A small binder on this bacterial lactate dehydrogenase faces a chemically mixed site. An exposed strand offers backbone hydrogen bonds, while the helices beside it present greasy and aromatic side chains among charged ones. The problem is to cover the nonpolar surface without stranding polar groups away from water.

Target sequence: MKVIAYGIRPSEKGLLAQANHKKHEITLISNPLSAETAFYAQGKEAVIVFAPSGVSGHALKVLAALGIRFIATRFDGPGPGSPGKGTAARLGILWANVTVPSTPGQAPSLEDLQRAAAQTIRQLDDWQLLA

Starting nanobody: QVQLVESGGGVVQAGGSLRLSCAASGSISRYNFAAWYRQAPGNVRRLVAAIRIETGATNYEDSVRGRFTISRDNAENTVSLQMNSLKPEDTAIYYCNVLKLETLDGPGSESWGQGTQVTVSS

Predicted structure:
Amino acid sequence: MKVIAYGIRPSEKGLLAQANHKKHEITLISNPLSAETAFYAQGKEAVIVFAPSGVSGHALKVLAALGIRFIATRFDGPGPGSPGKGTAARLGILWANVTVPSTPGQAPSLEDLQRAAAQTIRQLDDWQLLA
Amino acid sequence: QVQLVESGGGVVQAGGSLRLSCAASGSISRYNFAAWYRQAPGNVRRLVAAIRIETGATNYEDSVRGRFTISRDNAENTVSLQMNSLKPEDTAIYYCNVLKLETLDGPGSESWGQGTQVTVSS
């Protein structure tokens, strides 16, 4: 599947590559997803968002217009809700959140980040069955 | 890494037209995007227009939408900017750019031309 990842940190690139095993074509952008950067998703099927900020309605409208069908979010720690999920549903975009478990005041362990990367790729695998 | 050479700049009266051309030393089809940027004196370089090389899908800065047209020719390895209804505020150095985004499987790359001056007199 053709995928683009926004806001990925250098430390997570290797973990995602290991989990992916060259299965999906994953384009990387260090910039956060915004209405302006959403144009880079042209020709892609799915988006991964690593930045902790939510996904704006404006960015979602651009992604929908580009034919994006799937969004996976990677936010640190448990989140009460994902801003933009309702808008994505109205635009026909399937949404999944991959939570990274954390202890307050501590960074996630390497094992937690490896598990999150594997869960992210597993979500892409499941969506590829629908594509 | 391709080399980019812009041409077609010059001096033109307000309301006039210019066509900028950007010749690449090699295949542009290996890149994801081509773009034109401009830089007015004392300002940062800003995006004017972008095109996805594979699909031809375009994006424009609001101030040029409807007046400027970006195009590319993958066979001739050229990128063009047709500029109509030119205004004094369009005066700038225009830069051609090609961009290949990084993937998990390989690095990205980016190339810039040296720029061409466009001057619009009132």

All structures and outcomes here are computed, and no affinity is measured. Numbering runs sequentially along each chain rather than following an antibody scheme.

Initially, the nanobody's CDR1 and CDR2 loops meet target F39, Y40 and Q42, while CDR3 runs along the target strand from I26 to I29. Mutations are always in the binder. Each step is compared with the reference, the best design so far.

## Step 1: Shorter side chains

What do T55->N in CDR2, with L104->V and P107->S in CDR3, do?

Result: Predicted binding is essentially unchanged, and the reference stays. N55 loses threonine's hydrogen bond to target Q42. V104 keeps the backbone bond to target I26 but no longer reaches N20 or L28. S107, like the proline, makes no lasting contact. New contacts from binder E102 and G106 to target K13 may offset the losses.

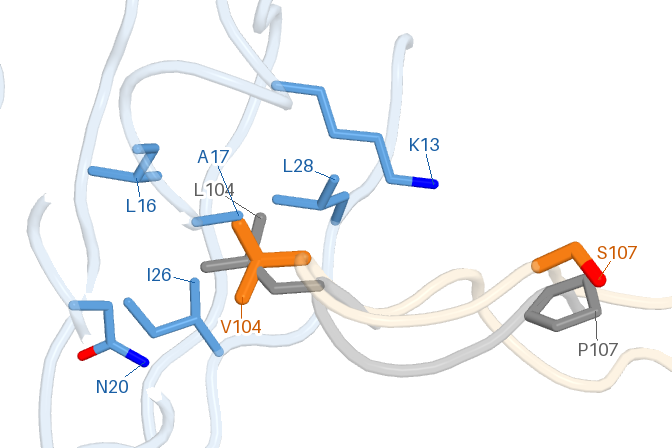
L104->V and P107->S near target K13, L16, I26 and L28, with old side chains gray, new ones orange and target residues blue. In every panel, a dashed line is a polar contact in that particular model; the text goes by what most predictions agree on, which may be fewer bonds.

## Step 2: Proline in CDR3

How do T55->R, E102->P and L104->N fare?

Result: The variant ranks far lower, with no reliable bound structure to inspect. In the reference, E102 forms a salt bridge with target K13 and pairs its backbone with L28. Proline has neither the charge nor a backbone NH, and asparagine probably suits L104's greasy surroundings poorly.

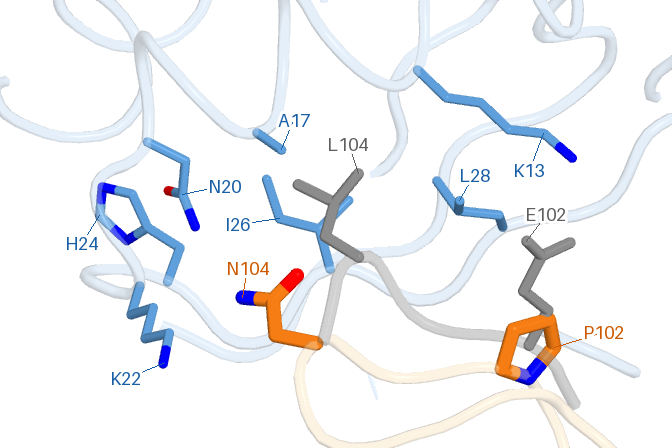
L104->N and E102->P laid onto the reference pose, near target K13, I26 and L28.

## Step 3: Moving aromatic rings

What about F33->L in CDR1, with T103->Y and D105->W in CDR3?

Result: These are predicted to impair binding severely, and the placement becomes uncertain. Binder F33 normally rests against target F39 and Y40, so losing its ring may be costly. The added rings could also crowd the area around target T27 and K22.

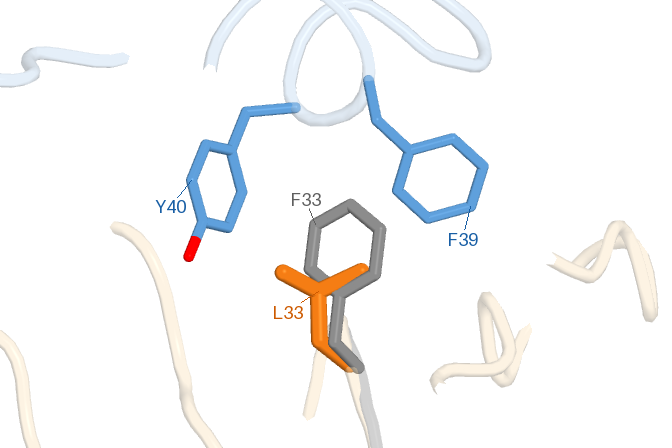
F33->L overlaid on the reference pose beside target F39 and Y40.

## Step 4: The CDR3 leucines

What follows from L99->V, L101->A and L104->Y?

Result: Affinity is expected to fall sharply, and no trustworthy complex emerges. Reference L99 and L101 both touch target Y40, which shorter side chains might leave exposed. Tyrosine may also fit poorly in L104's niche among target L16, A17 and I26.

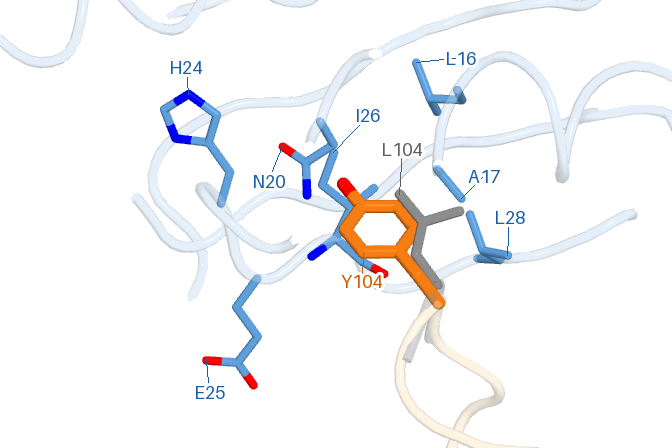
L104->Y superimposed on the reference pose near target L16, A17, N20 and I26.

## Step 5: Glycines and a tyrosine

Where do T55->G, L99->Y and D105->G lead?

Result: Binding is predicted to weaken greatly, with no dependable pose. Glycine cannot supply T55's side-chain bond to target Q42, and the glycines may loosen both loops. Their effect cannot be separated from that of tyrosine at 99, which faces target Y40 in the reference.

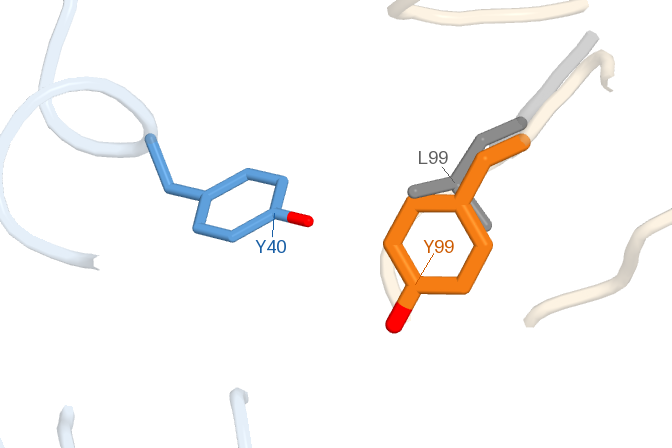
L99->Y with target Y40.

## Step 6: Branched side chains

How does the design respond to R52->V in CDR2, plus L101->I and L104->Y?

Result: It ranks much lower and has no convincing placement. Valine cannot reproduce R52's hydrogen bond to the target Q42 backbone. Y104 appears in another large drop, which casts suspicion on it without isolating it.

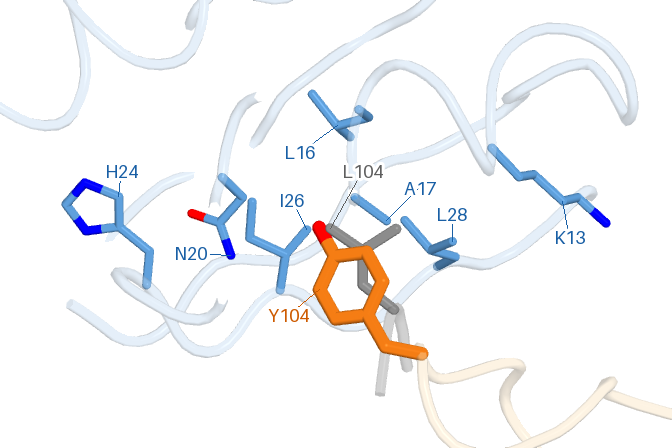
L104->Y among target K13, L16, A17, I26 and L28.

## Step 7: Trimming CDR3

What happens with L99->A, L101->V and E102->N?

Result: The set is predicted to diminish binding drastically, leaving the geometry unresolved. It removes carbon that covered target Y40 and the charge that paired with K13, so both sides of the strand plausibly lose support.

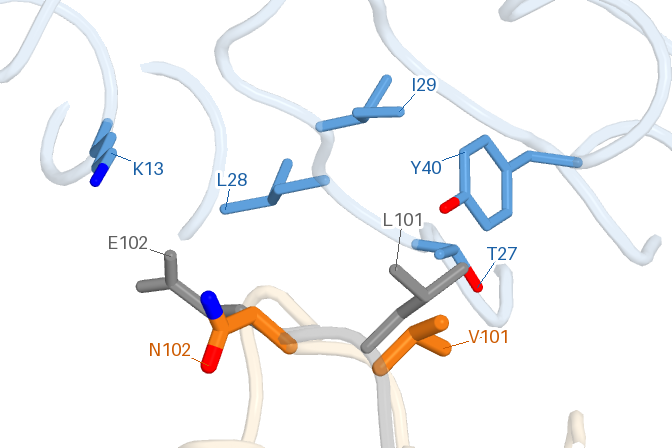
E102->N and L101->V near target K13, T27, L28, I29 and Y40.

## Step 8: Tryptophan at 102

How do F33->L, L99->V and E102->W compare?

Result: They are expected to reduce affinity greatly, and the binder has no credible pose. Positions 33 and 99, both neighbors of target Y40, shrink. Tryptophan is unlikely to compensate, since it cannot form E102's salt bridge.

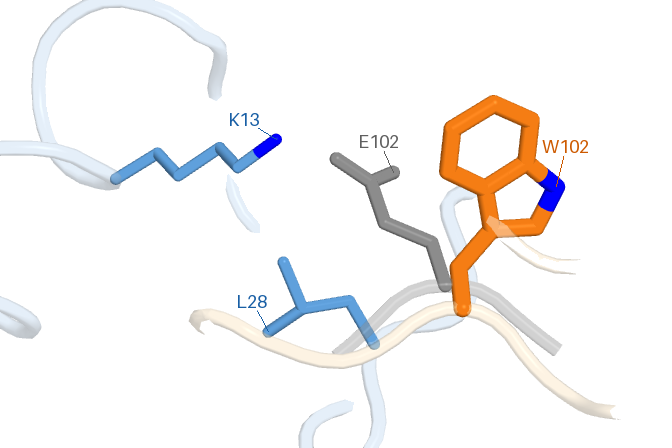
E102->W beside target K13 and L28.

## Step 9: Charges in CDR3

What is the effect of L99->D, L101->K and L104->F?

Result: This variant ranks far below the reference, without a reliable structure. Charges now replace the leucines that covered target Y40 and I29, and shedding their water would probably be expensive. F104's own contribution is unknown.

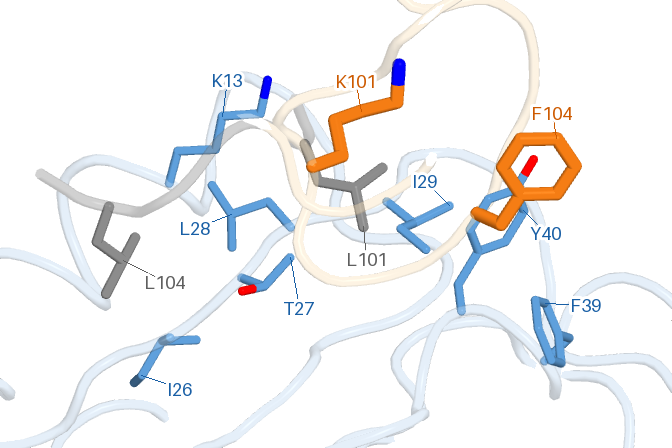
L104->F and L101->K laid onto the reference pose near target I26, T27, I29 and Y40.

## Step 10: Rings in two loops

What comes of R52->W, L101->Y and E102->G?

Result: Together they are predicted to impair binding. W52 touches target Q42 without arginine's hydrogen bond. Y101 gains target I4 and a bond to the Y40 backbone, but loses I29. G102 keeps its backbone pairing and gives up the K13 salt bridge, while binder L104 loses its bond to target I26. A weaker hold on the strand may outweigh the gains, which include new framework contacts.

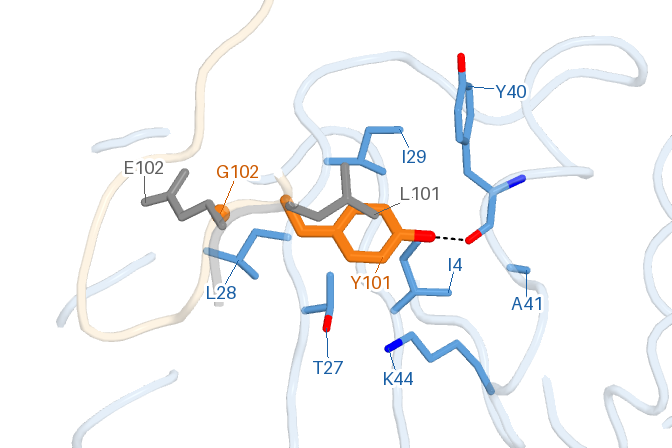
L101->Y and E102->G near target I4, T27, L28 and Y40.

## Step 11: Three CDR2 positions

What do R52->N, E54->D and T55->F bring?

Result: They are predicted to improve binding, and this becomes the reference. N52 hydrogen-bonds to target Q42 without placing arginine's positive charge near K44. F55 trades threonine's hydrogen bond for contact across target Q42 and G43, while D54 stays clear of the target. Less repulsion and broader coverage are both plausible causes.

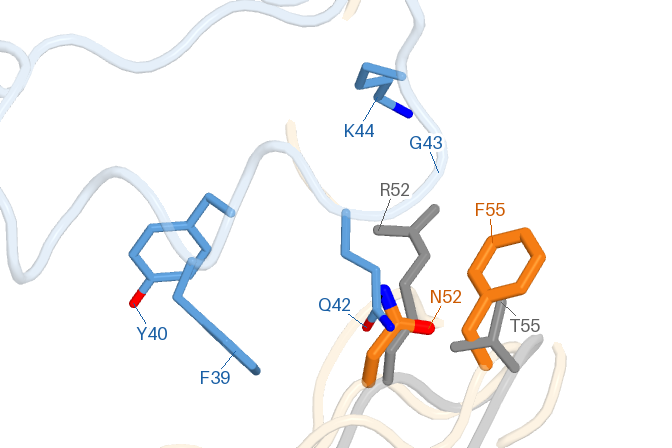
R52->N and T55->F around target Q42, G43 and K44.

## Step 12: Aromatics at 99 and 101

How do R30->K in CDR1, L99->W and L101->F perform?

Result: This combination is expected to enhance affinity and is carried forward. In the step 11 design, L99 only grazes target Y40, and L101 meets T27 and Y40. Now W99 sits against Y40 and F101 also reaches I29, suggesting that these larger rings fill the space better. Position 30 stays out of the interface.

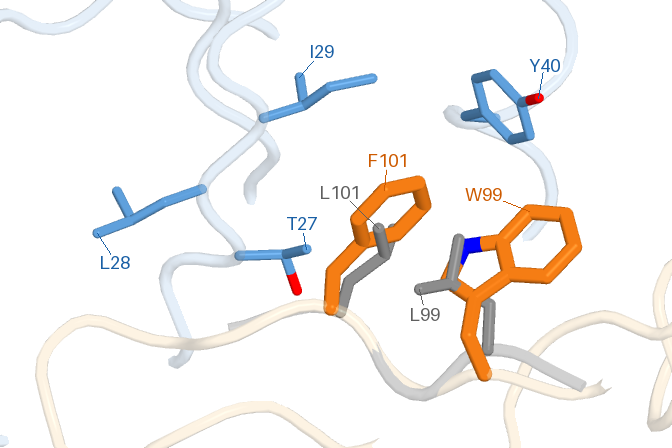
L101->F and L99->W beside target T27, I29 and Y40.

## Step 13: Polar substitutions

What happens with F33->Y, F55->R and D105->N?

Result: The design ranks lower. Y33 adds a hydrogen bond to the target Y40 backbone, but R55 brings positive charge near target K2, and N105 largely loses aspartate's contact with K22. Binder A50 also leaves target F39, and A57 loses its backbone bond to Q42. The extra bond apparently cannot cover these costs.

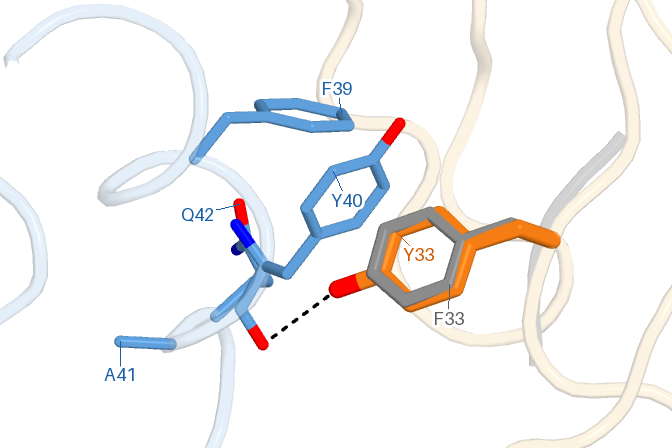
F33->Y near target F39, Y40 and Q42.

## Step 14: An amide and two aliphatics

Where do W99->N, T103->L and L104->I leave the design?

Result: They are predicted to weaken binding substantially. N99 no longer holds target Y40, and binder A50 loses F39. L103 still touches target T27, while I104 keeps most of leucine's contacts, exchanging N20 for K13. Losing tryptophan is the likeliest cause, though it is not tested alone.

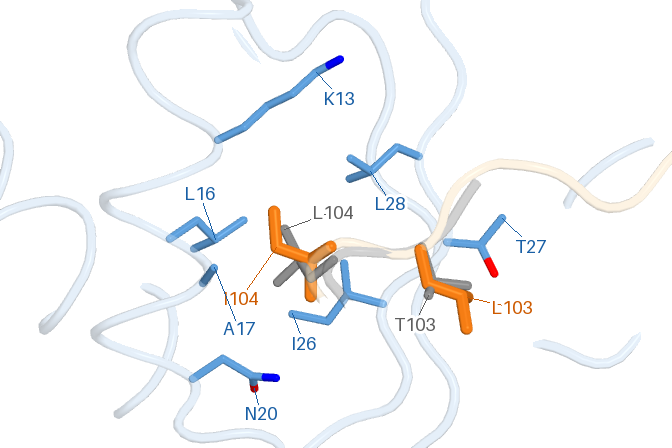
L104->I and T103->L near target K13, L16, I26, T27 and L28.

## Step 15: Redistributing bulk

What about N52->S, F101->G and D105->W?

Result: Predicted affinity drops steeply, and the complex cannot be placed with confidence. Glycine removes the ring that spans target T27, I29 and Y40, probably leaving a gap. The other mutations alter the binder's contacts with target Q42 and K22 and may contribute.

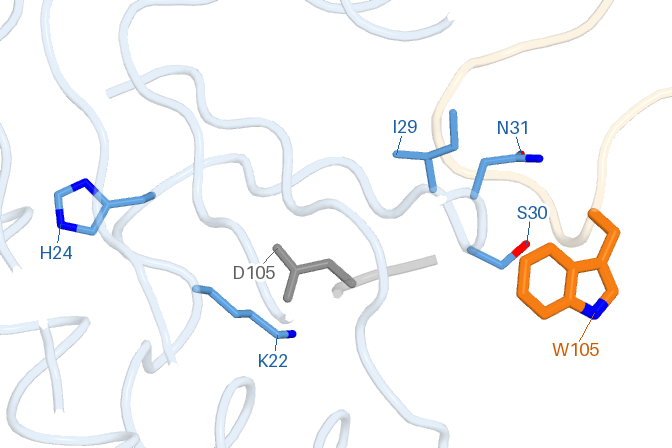
D105->W overlaid on the reference pose near target K22 and H24.

## Step 16: A position in each loop

What do N32->S, I51->T and E110->N do?

Result: They are predicted to boost binding, giving a new reference. Positions 32 and 110 make no persistent target contact before or after, and 51 only brushes target F39 in both designs. The contacts do not explain the gain.

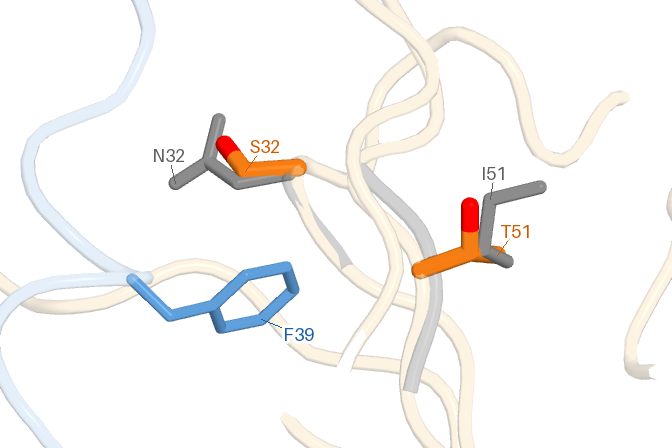
I51->T and N32->S, with target F39.

## Step 17: Tyrosines and a valine

How do F33->Y, F101->V and T103->Y fare?

Result: Binding is predicted to diminish greatly, with no secure pose. Valine probably cannot span the strand and target Y40 as F101 does, and tyrosine may crowd T103's place against target I26 and T27. Y33's role remains unclear.

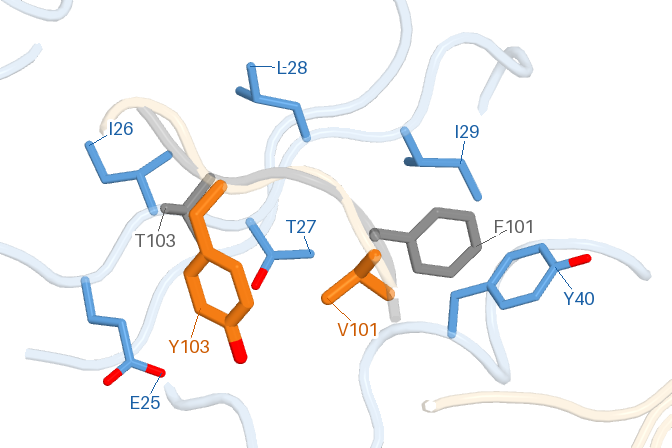
T103->Y and F101->V near target I26, T27, I29 and Y40.

## Step 18: Valines and a histidine

What follows from T51->V, F55->H and E102->V?

Result: The variant ranks much lower. V102 keeps the backbone bond to target L28 but loses side-chain contact there, along with the K13 salt bridge. H55 still covers target Q42 and G43, V51 drifts from F39, and binder A50 and A57 lose contacts. The missing salt bridge is a reasonable suspect: every variant replacing E102 ranks lower, although each has other mutations.

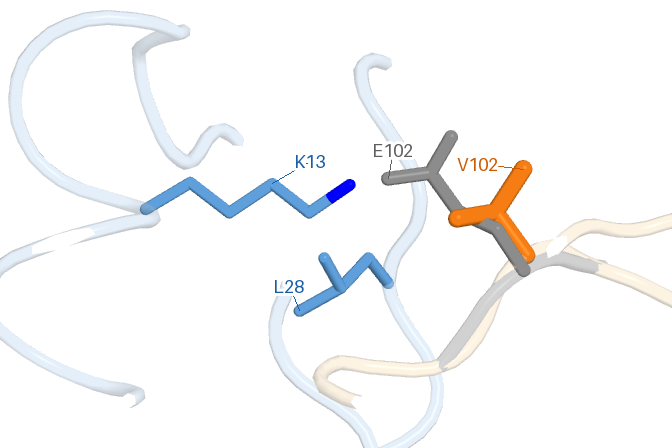
E102->V beside target K13 and L28.

## What this target wants

The best design comes from step 16 and combines the mutations of steps 11, 12 and 16. It ranks far above the start, with a confidently predicted interface.

Final nanobody: QVQLVESGGGVVQAGGSLRLSCAASGSISKYSFAAWYRQAPGNVRRLVAATNIDFGATNYEDSVRGRFTISRDNAENTVSLQMNSLKPEDTAIYYCNVWKFETLDGPGSNSWGQGTQVTVSS

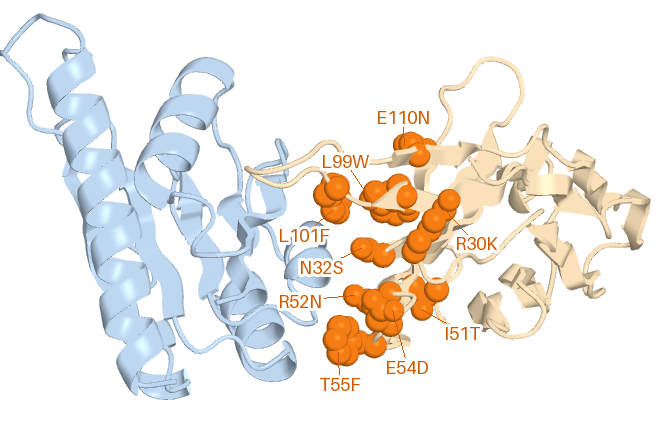
The final complex, with the target pale blue, the binder pale orange and side chains that differ from the start as orange spheres.

The predictions favor aromatic cover for target F39 and Y40, supplied by binder F33, W99 and F101, with F101 also reaching the strand. Around target Q42 and G43, they favor a neutral asparagine at 52 and phenylalanine at 55, supported by binder A57.

Along the strand, the favored CDR3 pairs its backbone with target I26 and L28. It keeps glutamate at 102 for target K13, a compact threonine at 103, and aspartate at 105 beside target K22. Position 104 suits an aliphatic side chain, leucine in the best design, although a valine variant holds level.

Because the mutations come in groups, these preferences are inferences. The predictions argue against small or charged residues at 99 and 101, rings at 103 and 104, loss of the acid at 102, and positive charge near target K2 or K44.